The starting design was a 121-residue nanobody modelled against a largely helical face of a DUF4325 domain-containing protein.

Target sequence: MVTLTIKELIKNFSNDNEAGEILFEQLRHHFNTNTVVTISFKGISEVSSSFVNSAFINLLSYYNFDFIKNQLKIINSTKQINDLIKQRFSFEVSKQATT

Starting nanobody: EVQLVESGGGLVQPGGSLTLSCAASGFTSSNSFSAWYRQAPGKKRELVAGISGRGQAFYMDSVKGRFTISRDNAKNSVYLQMNSLRAEDTAVYYCARRLSSSAFQLPKYHWGQGTLVTVSS

In silico complex, binder last:
């Protein structure tokens, strides 16, 4: 298990797709070694859709949702952050299931 | 066509230093994510360090404090400064680059041919 604190990993957190890309590559690295990753949002109260899409939603291109649910944990979050991540995953996973 | 050419590899003693360079051609976007990977014999290719289009760098724990990634957009180049080299750093080092597109499409990495780094007495 690895804990990644976003503000330590991304010193000048820009709340955009580039910040998300940094986190995405770290997540892919650890997921490819079957390592559970805990993401800490300490010091961050809100995130943008651009950040969430590039960091988390793009994982659906490589992993199924059940794998992501088991391997990704979130701490020190806010309601806004949790709701946006949940909404984005629910929307994209629904699209995959409607066949 | 996109081409990435690595250079700067060689034989070096433990504790030594090397600078790897990655020059890109046919790639016209500075809005790209760049990374260095390495592959030791009999092992999987592994991420070493990465740098975003705006120049934000990150490092894997095995190299943090010893390696520095940088980019020069004017030269369309990315560098890896490797210090305090150890025998376990021996590998073929690959430059990789992809567009920073936010579309929900699988990003396509472009890879160089690799440059060999040997750390040996």

With residues numbered sequentially along each chain, binder Ser52 and Arg54 in the CDR2 loop met target Glu18, while Arg98, Ser100 and Tyr109 in CDR3 gathered around target Glu21 and Glu25. Beside this acidic strip, binder Phe58 rested on target Ile22, and binder Leu106 on target Tyr62. All structures and binding effects here are computed estimates that only experiments could confirm.

## Trial 1: Gln56Asn

The Gln56Asn variant was predicted to bind about as tightly as the starting design. In CDR2, Gln56 had lain against target Ile10 and Ile22 and hydrogen-bonded to the backbone of target Lys11. The shorter asparagine only grazed target Asn12 and Ile22, suggesting that the original contacts contributed little. Glutamine stayed.

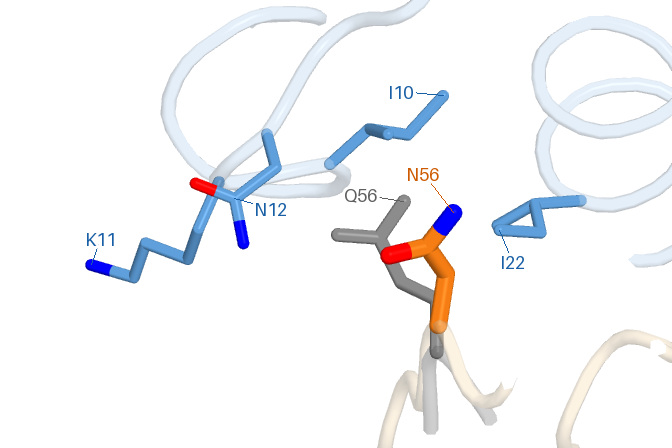
Gln56Asn near target Ile10, Lys11, Asn12 and Ile22, with the old side chain gray, the new one orange and target residues blue. In every panel, a dashed line is a polar contact in that particular model; a bond that most other predictions lack is treated as absent in the text.

## Trial 2: Leu99Tyr + Ser100Thr + Leu106Phe

With Leu99Tyr + Ser100Thr + Leu106Phe, modelled binding held steady. Neither residue at binder position 99 made lasting contact. Thr100 touched target Glu21 without serine's hydrogen bond, and Phe106 lay against target Asn58 and Ser61 instead of Tyr62. These CDR3 replacements may have been harmless individually or may have offset one another. None was kept.

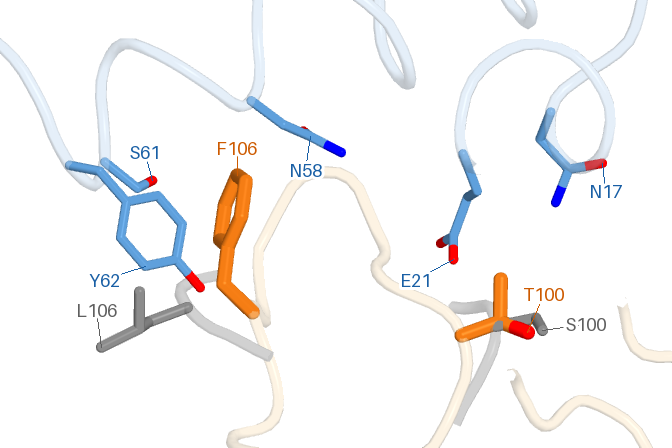
Leu106Phe and Ser100Thr with target Asn17, Glu21, Asn58, Ser61 and Tyr62.

## Trial 3: Phe33Asn + Gln56Trp + Tyr109His

In the Phe33Asn + Gln56Trp + Tyr109His variant, predicted recognition of the target was far poorer. Target Glu25 had previously touched binder Phe33, in CDR1, and hydrogen-bonded to binder Tyr109. Changing both partners could have hurt, as could the bulky tryptophan, but the variant could not be placed reliably and no single replacement could be blamed. The starting design remained.

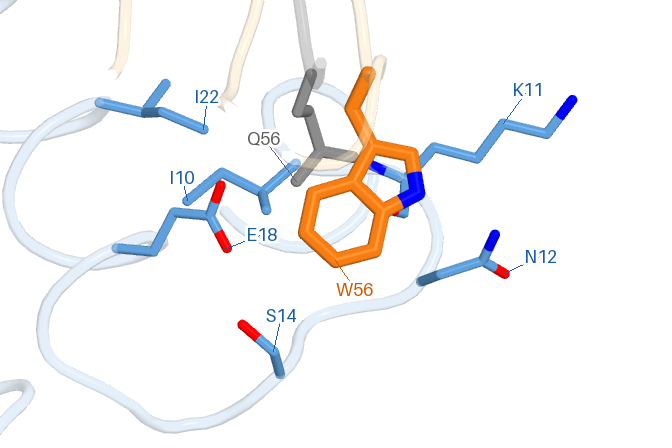
Gln56Trp with target Ile10, Lys11, Asn12, Ser14, Glu18 and Ile22.

## Trial 4: Ser101Lys

The complex with the Ser101Lys variant was computed to be weaker than the starting one, and serine stayed. Binder Ser101 had only brushed target Glu21. A lysine near a glutamate might seem attractive, but the variant had no dependable binding geometry, and the contacts did not explain the loss.

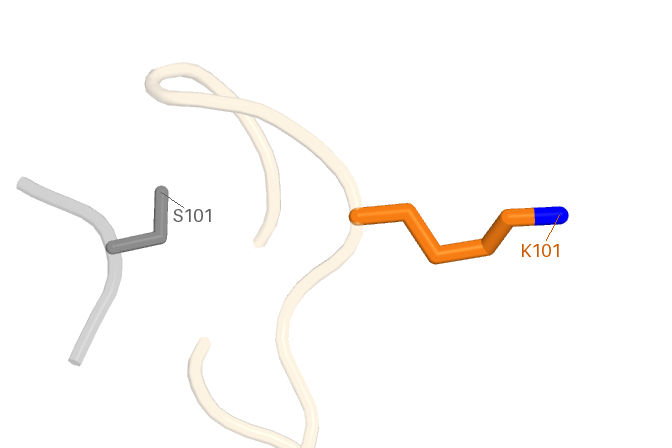
Ser101Lys laid onto the earlier design's pose, with no target residue close enough to draw.

## Trial 5: Arg54Gln

Arg54Gln came next, and predicted binding dropped. Binder Arg54 had formed salt bridges with target Asp16 and Glu18. Glutamine can form hydrogen bonds but carries no charge, so losing that attraction was the likely cause, although the variant's placement was uncertain. Arginine was retained.

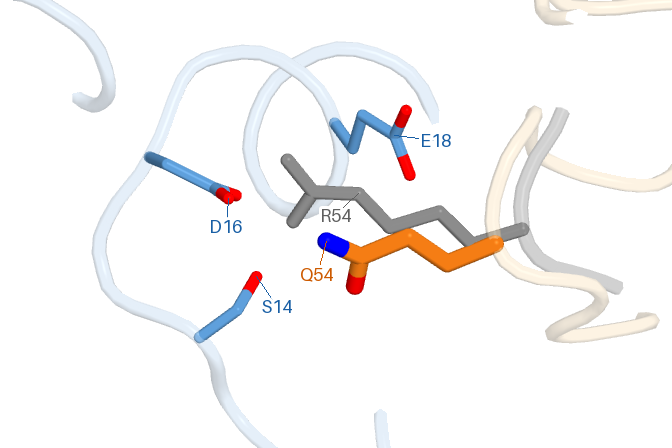
Arg54Gln with target Ser14, Asp16 and Glu18.

## Trial 6: Tyr109Glu

In the Tyr109Glu variant, modelled recognition was better, making it the best design so far. Tyrosine's hydrogen bond to target Glu25 gave way to a salt bridge with target Arg28, which also gained a hydrogen bond from Tyr37 in the binder's framework. Like charges came close too: binder Glu109 sat near target Glu25, and binder Arg98 near target Arg28. The new pairings apparently outweighed that repulsion.

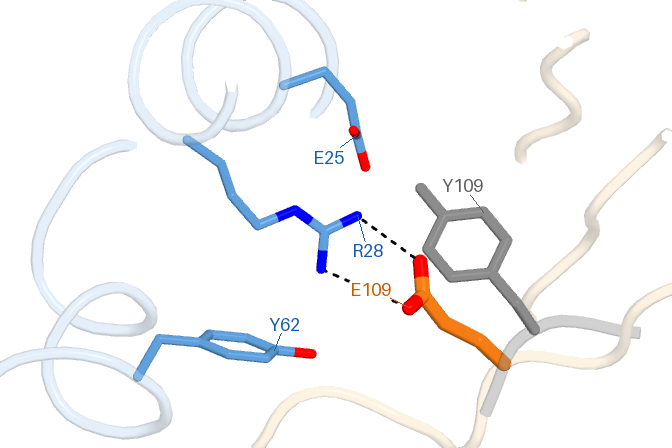
Tyr109Glu with target Glu25, Arg28 and Tyr62.

## Trial 7: Arg98Asn

The Arg98Asn variant was predicted to bind far less tightly than the best design so far and was set aside. Binder Arg98, despite its proximity to target Arg28, had held a salt bridge with target Glu25. No trustworthy pose emerged with the short, neutral asparagine. Losing the bridge probably cost more than easing the repulsion could repay.

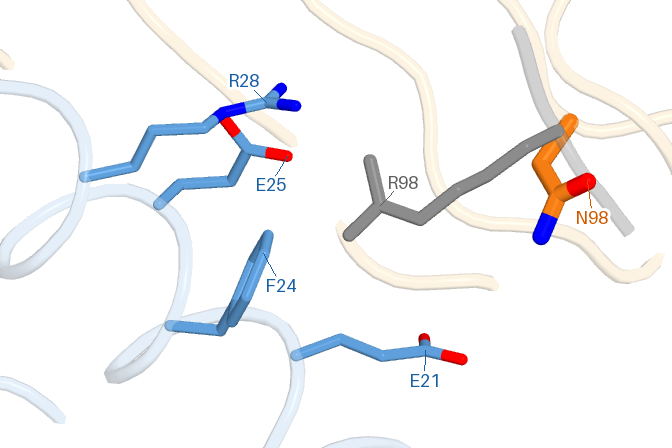
Arg98Asn laid onto the earlier design's pose, with target Glu21, Phe24, Glu25 and Arg28.

## Trial 8: Arg98Gln

With Arg98Gln, computed binding fell sharply. Glutamine reaches farther than asparagine, yet this variant also lacked a reliable pose. Together, the two results suggested that a polar amide could not stand in for arginine's long, positive side chain opposite target Glu25. Arginine stayed.

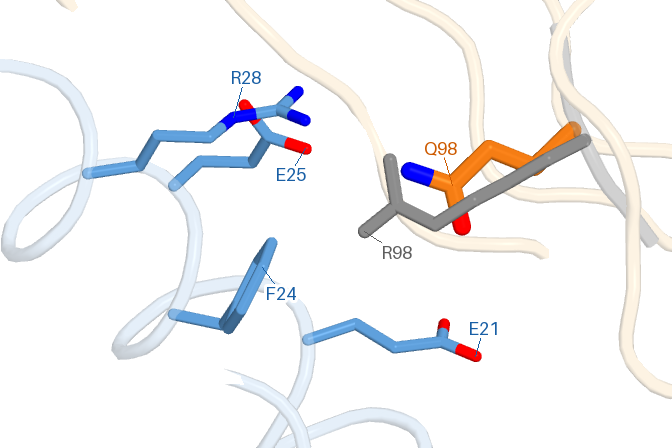
Arg98Gln laid onto the earlier design's pose, with target Glu21, Phe24, Glu25 and Arg28.

## Trial 9: Gly53His

In the Gly53His variant, predicted recognition improved, and the replacement was carried forward. This CDR2 glycine had scarcely reached target Glu18, whereas histidine rested against both Asn17 and Glu18 of the target. Binder Ser52 now touched target Ile22, and hydrogen bonds joined binder Gln56 to the backbone of target Asn12 and binder Glu109 to target Tyr62. The added contact seemingly outweighed hydrogen bonds lost between binder Arg54 and target Ser14 and Glu18.

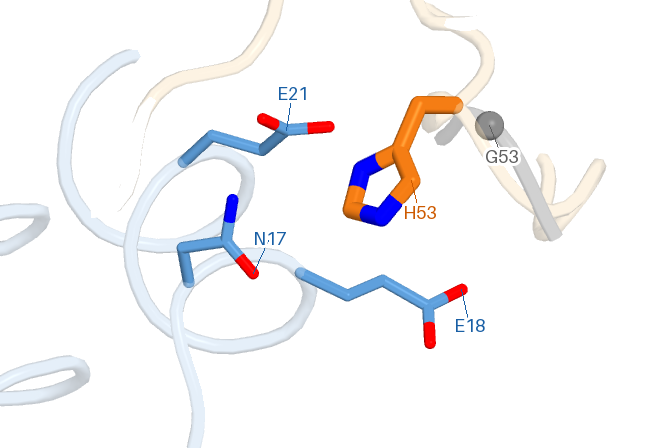
Gly53His with target Asn17, Glu18 and Glu21.

## Trial 10: Ser52Arg

The complex with the Ser52Arg variant was modelled as far weaker than that of the best design so far. Binder Ser52 had nestled against target Glu18 and Ile22, hydrogen-bonding to the glutamate. Arginine offered a complementary charge but was probably too large for the space, though no firm pose was available to confirm this. It was discarded.

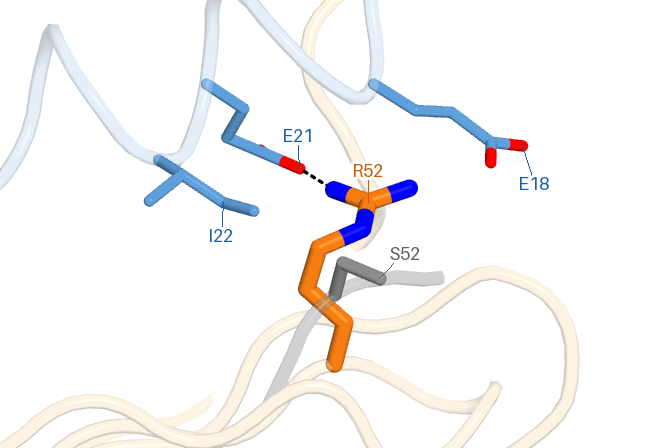
Ser52Arg with target Glu18, Glu21 and Ile22.

## Trial 11: Ser52Thr

Ser52Thr left predicted binding about level. Threonine, also small and bearing a hydroxyl, preserved the hydrogen bond to target Glu18 and the contact with target Ile22. Binder Gln56 lost its bond to the backbone of target Asn12 at no evident cost. Serine stayed.

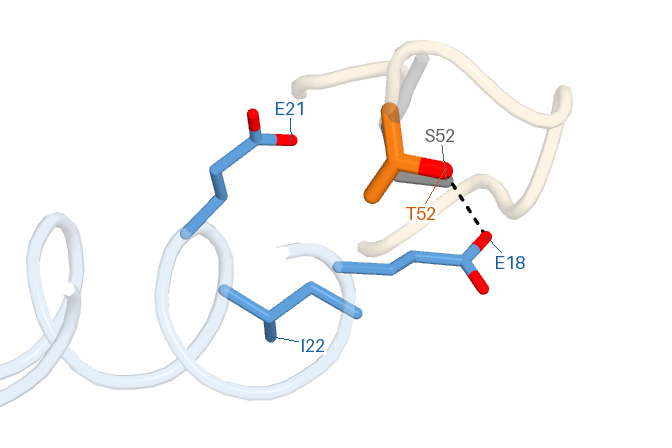
Ser52Thr with target Glu18, Glu21 and Ile22.

## Trial 12: Ser100Tyr

In the Ser100Tyr variant, computed recognition was far poorer. Tyrosine still hydrogen-bonded to target Glu21, but the nanobody shifted. Binder Ser52 left target Ile22, and binder Gln56 lost its bonds to the target backbone at Lys11 and Asn12. Accommodating the large ring in CDR3 may have disturbed the fit of CDR2. The replacement was dropped.

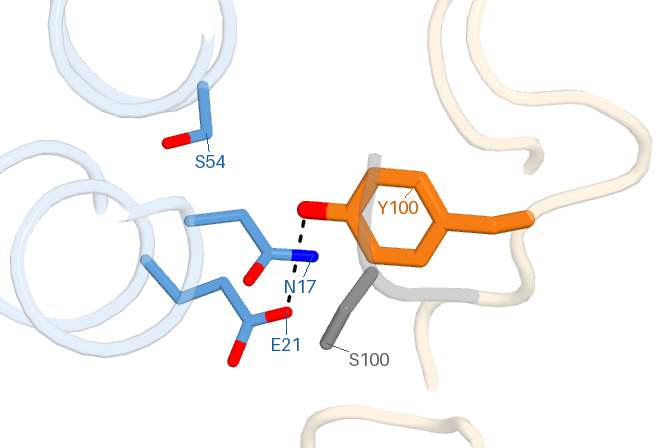
Ser100Tyr with target Asn17, Glu21 and Ser54, the old binder laid onto the new pose.

## Trial 13: Phe104Gly

The Phe104Gly variant was predicted to bind more tightly and became the best design so far. Phenylalanine had leaned on target Ile57 and Glu92, with a backbone hydrogen bond to target Asn58, while glycine hardly met the target. However, binder Leu106 gained a backbone hydrogen bond to that asparagine and contact with target Ser61, even as binder Ser101 lost its bond to target Ser54. Glycine's small size and flexibility may have let CDR3 settle more comfortably.

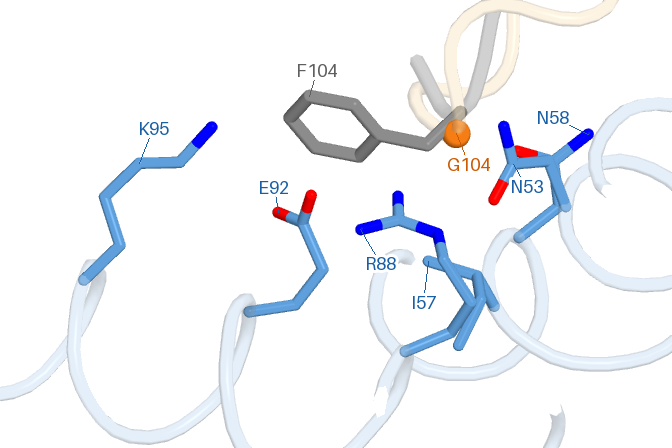
Phe104Gly with target Asn53, Ile57, Asn58, Arg88, Glu92 and Lys95.

## Trial 14: Phe58Tyr

With Phe58Tyr, modelled binding dropped steeply, so phenylalanine stayed. Both rings sat against target Ile22 and Glu25. Elsewhere, target Glu21 lost its hydrogen bonds with binder His53 and gained one with binder Ser101, while binder Arg98 came off target Phe24. The extra hydroxyl may have unsettled the surrounding interface, but the ring's own contacts did not explain so large a loss.

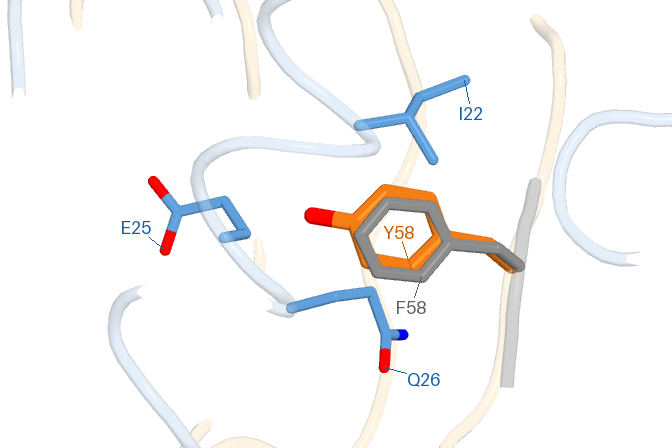
Phe58Tyr with target Ile22, Glu25 and Gln26.

## Trial 15: Ser52Thr

When Ser52Thr was tried on the binder now carrying Gly104, predicted recognition was essentially unchanged. Threonine again matched serine's contacts with target Glu18 and Ile22. Binder Ser101 regained its backbone hydrogen bond to target Ser54 without clear benefit, and the best design so far stood.

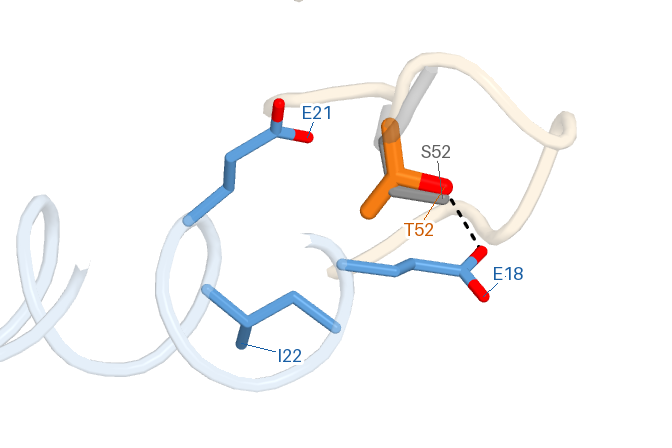
Ser52Thr beside target Glu18, Glu21 and Ile22.

## Trial 16: Ser52Thr + His53Gly + Ala103Ser

The Ser52Thr + His53Gly + Ala103Ser variant was computed to form a tighter complex, and all three replacements were kept. Binder Thr52 maintained serine's contacts, while binder Ser103 only skimmed target Asn53 and Arg88. Restoring glycine gave up histidine's contacts with target Asn17 and Glu21, but binder Arg54 recovered its hydrogen bonds to target Ser14 and Glu18. Since threonine alone had been neutral and histidine had earlier helped, the best residue at binder position 53 may depend on its surroundings. No single replacement could be credited.

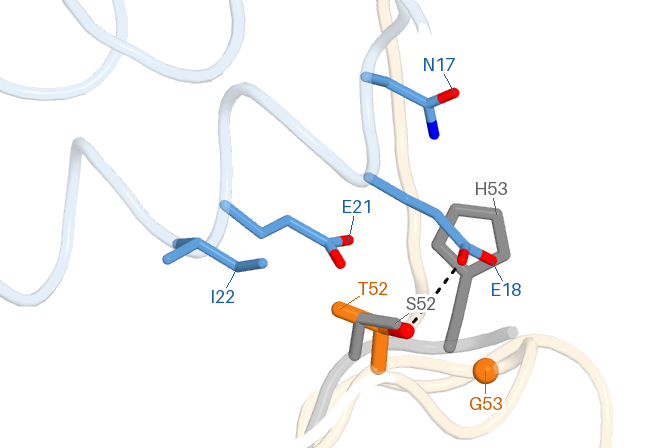
Ser52Thr and His53Gly with target Asn17, Glu18, Glu21 and Ile22.

## The overall best design

The best design carried Ser52Thr + Ala103Ser + Phe104Gly + Tyr109Glu. It was predicted to bind far better than the start, with a confidently modelled interface.

Final nanobody: EVQLVESGGGLVQPGGSLTLSCAASGFTSSNSFSAWYRQAPGKKRELVAGITGRGQAFYMDSVKGRFTISRDNAKNSVYLQMNSLRAEDTAVYYCARRLSSSSGQLPKEHWGQGTLVTVSS

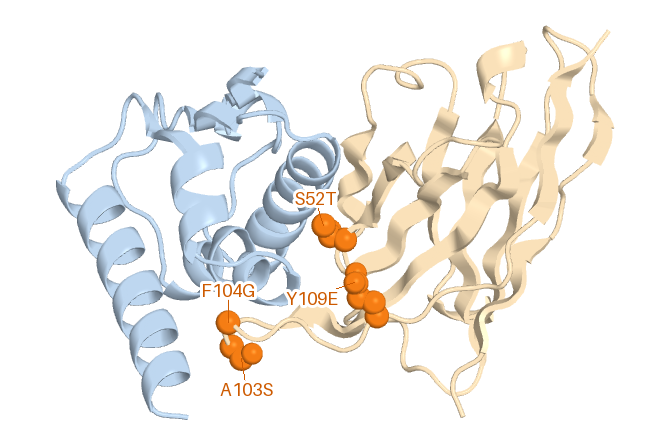
The final complex, with the target pale blue, the binder pale orange and side chains that differ from the start as orange spheres.

Against this target, the predictions favored carefully placed charges: binder Arg54 facing target Asp16 and Glu18, binder Arg98 facing target Glu25, and binder Glu109 facing target Arg28. They also favored small hydroxyl-bearing side chains at binder positions 52 and 100, phenylalanine at 58 against target Ile22, and glycine at 104, with nearby Leu106 lying against target Phe24, Asn58, Ser61 and Tyr62.

The binder changes they disfavored were neutral amides at 54 or 98, bulky side chains at 52 or 100, and tyrosine at 58. Even on this acidic face, added positive charge was no shortcut, as both Ser52Arg and Ser101Lys weakened predicted binding.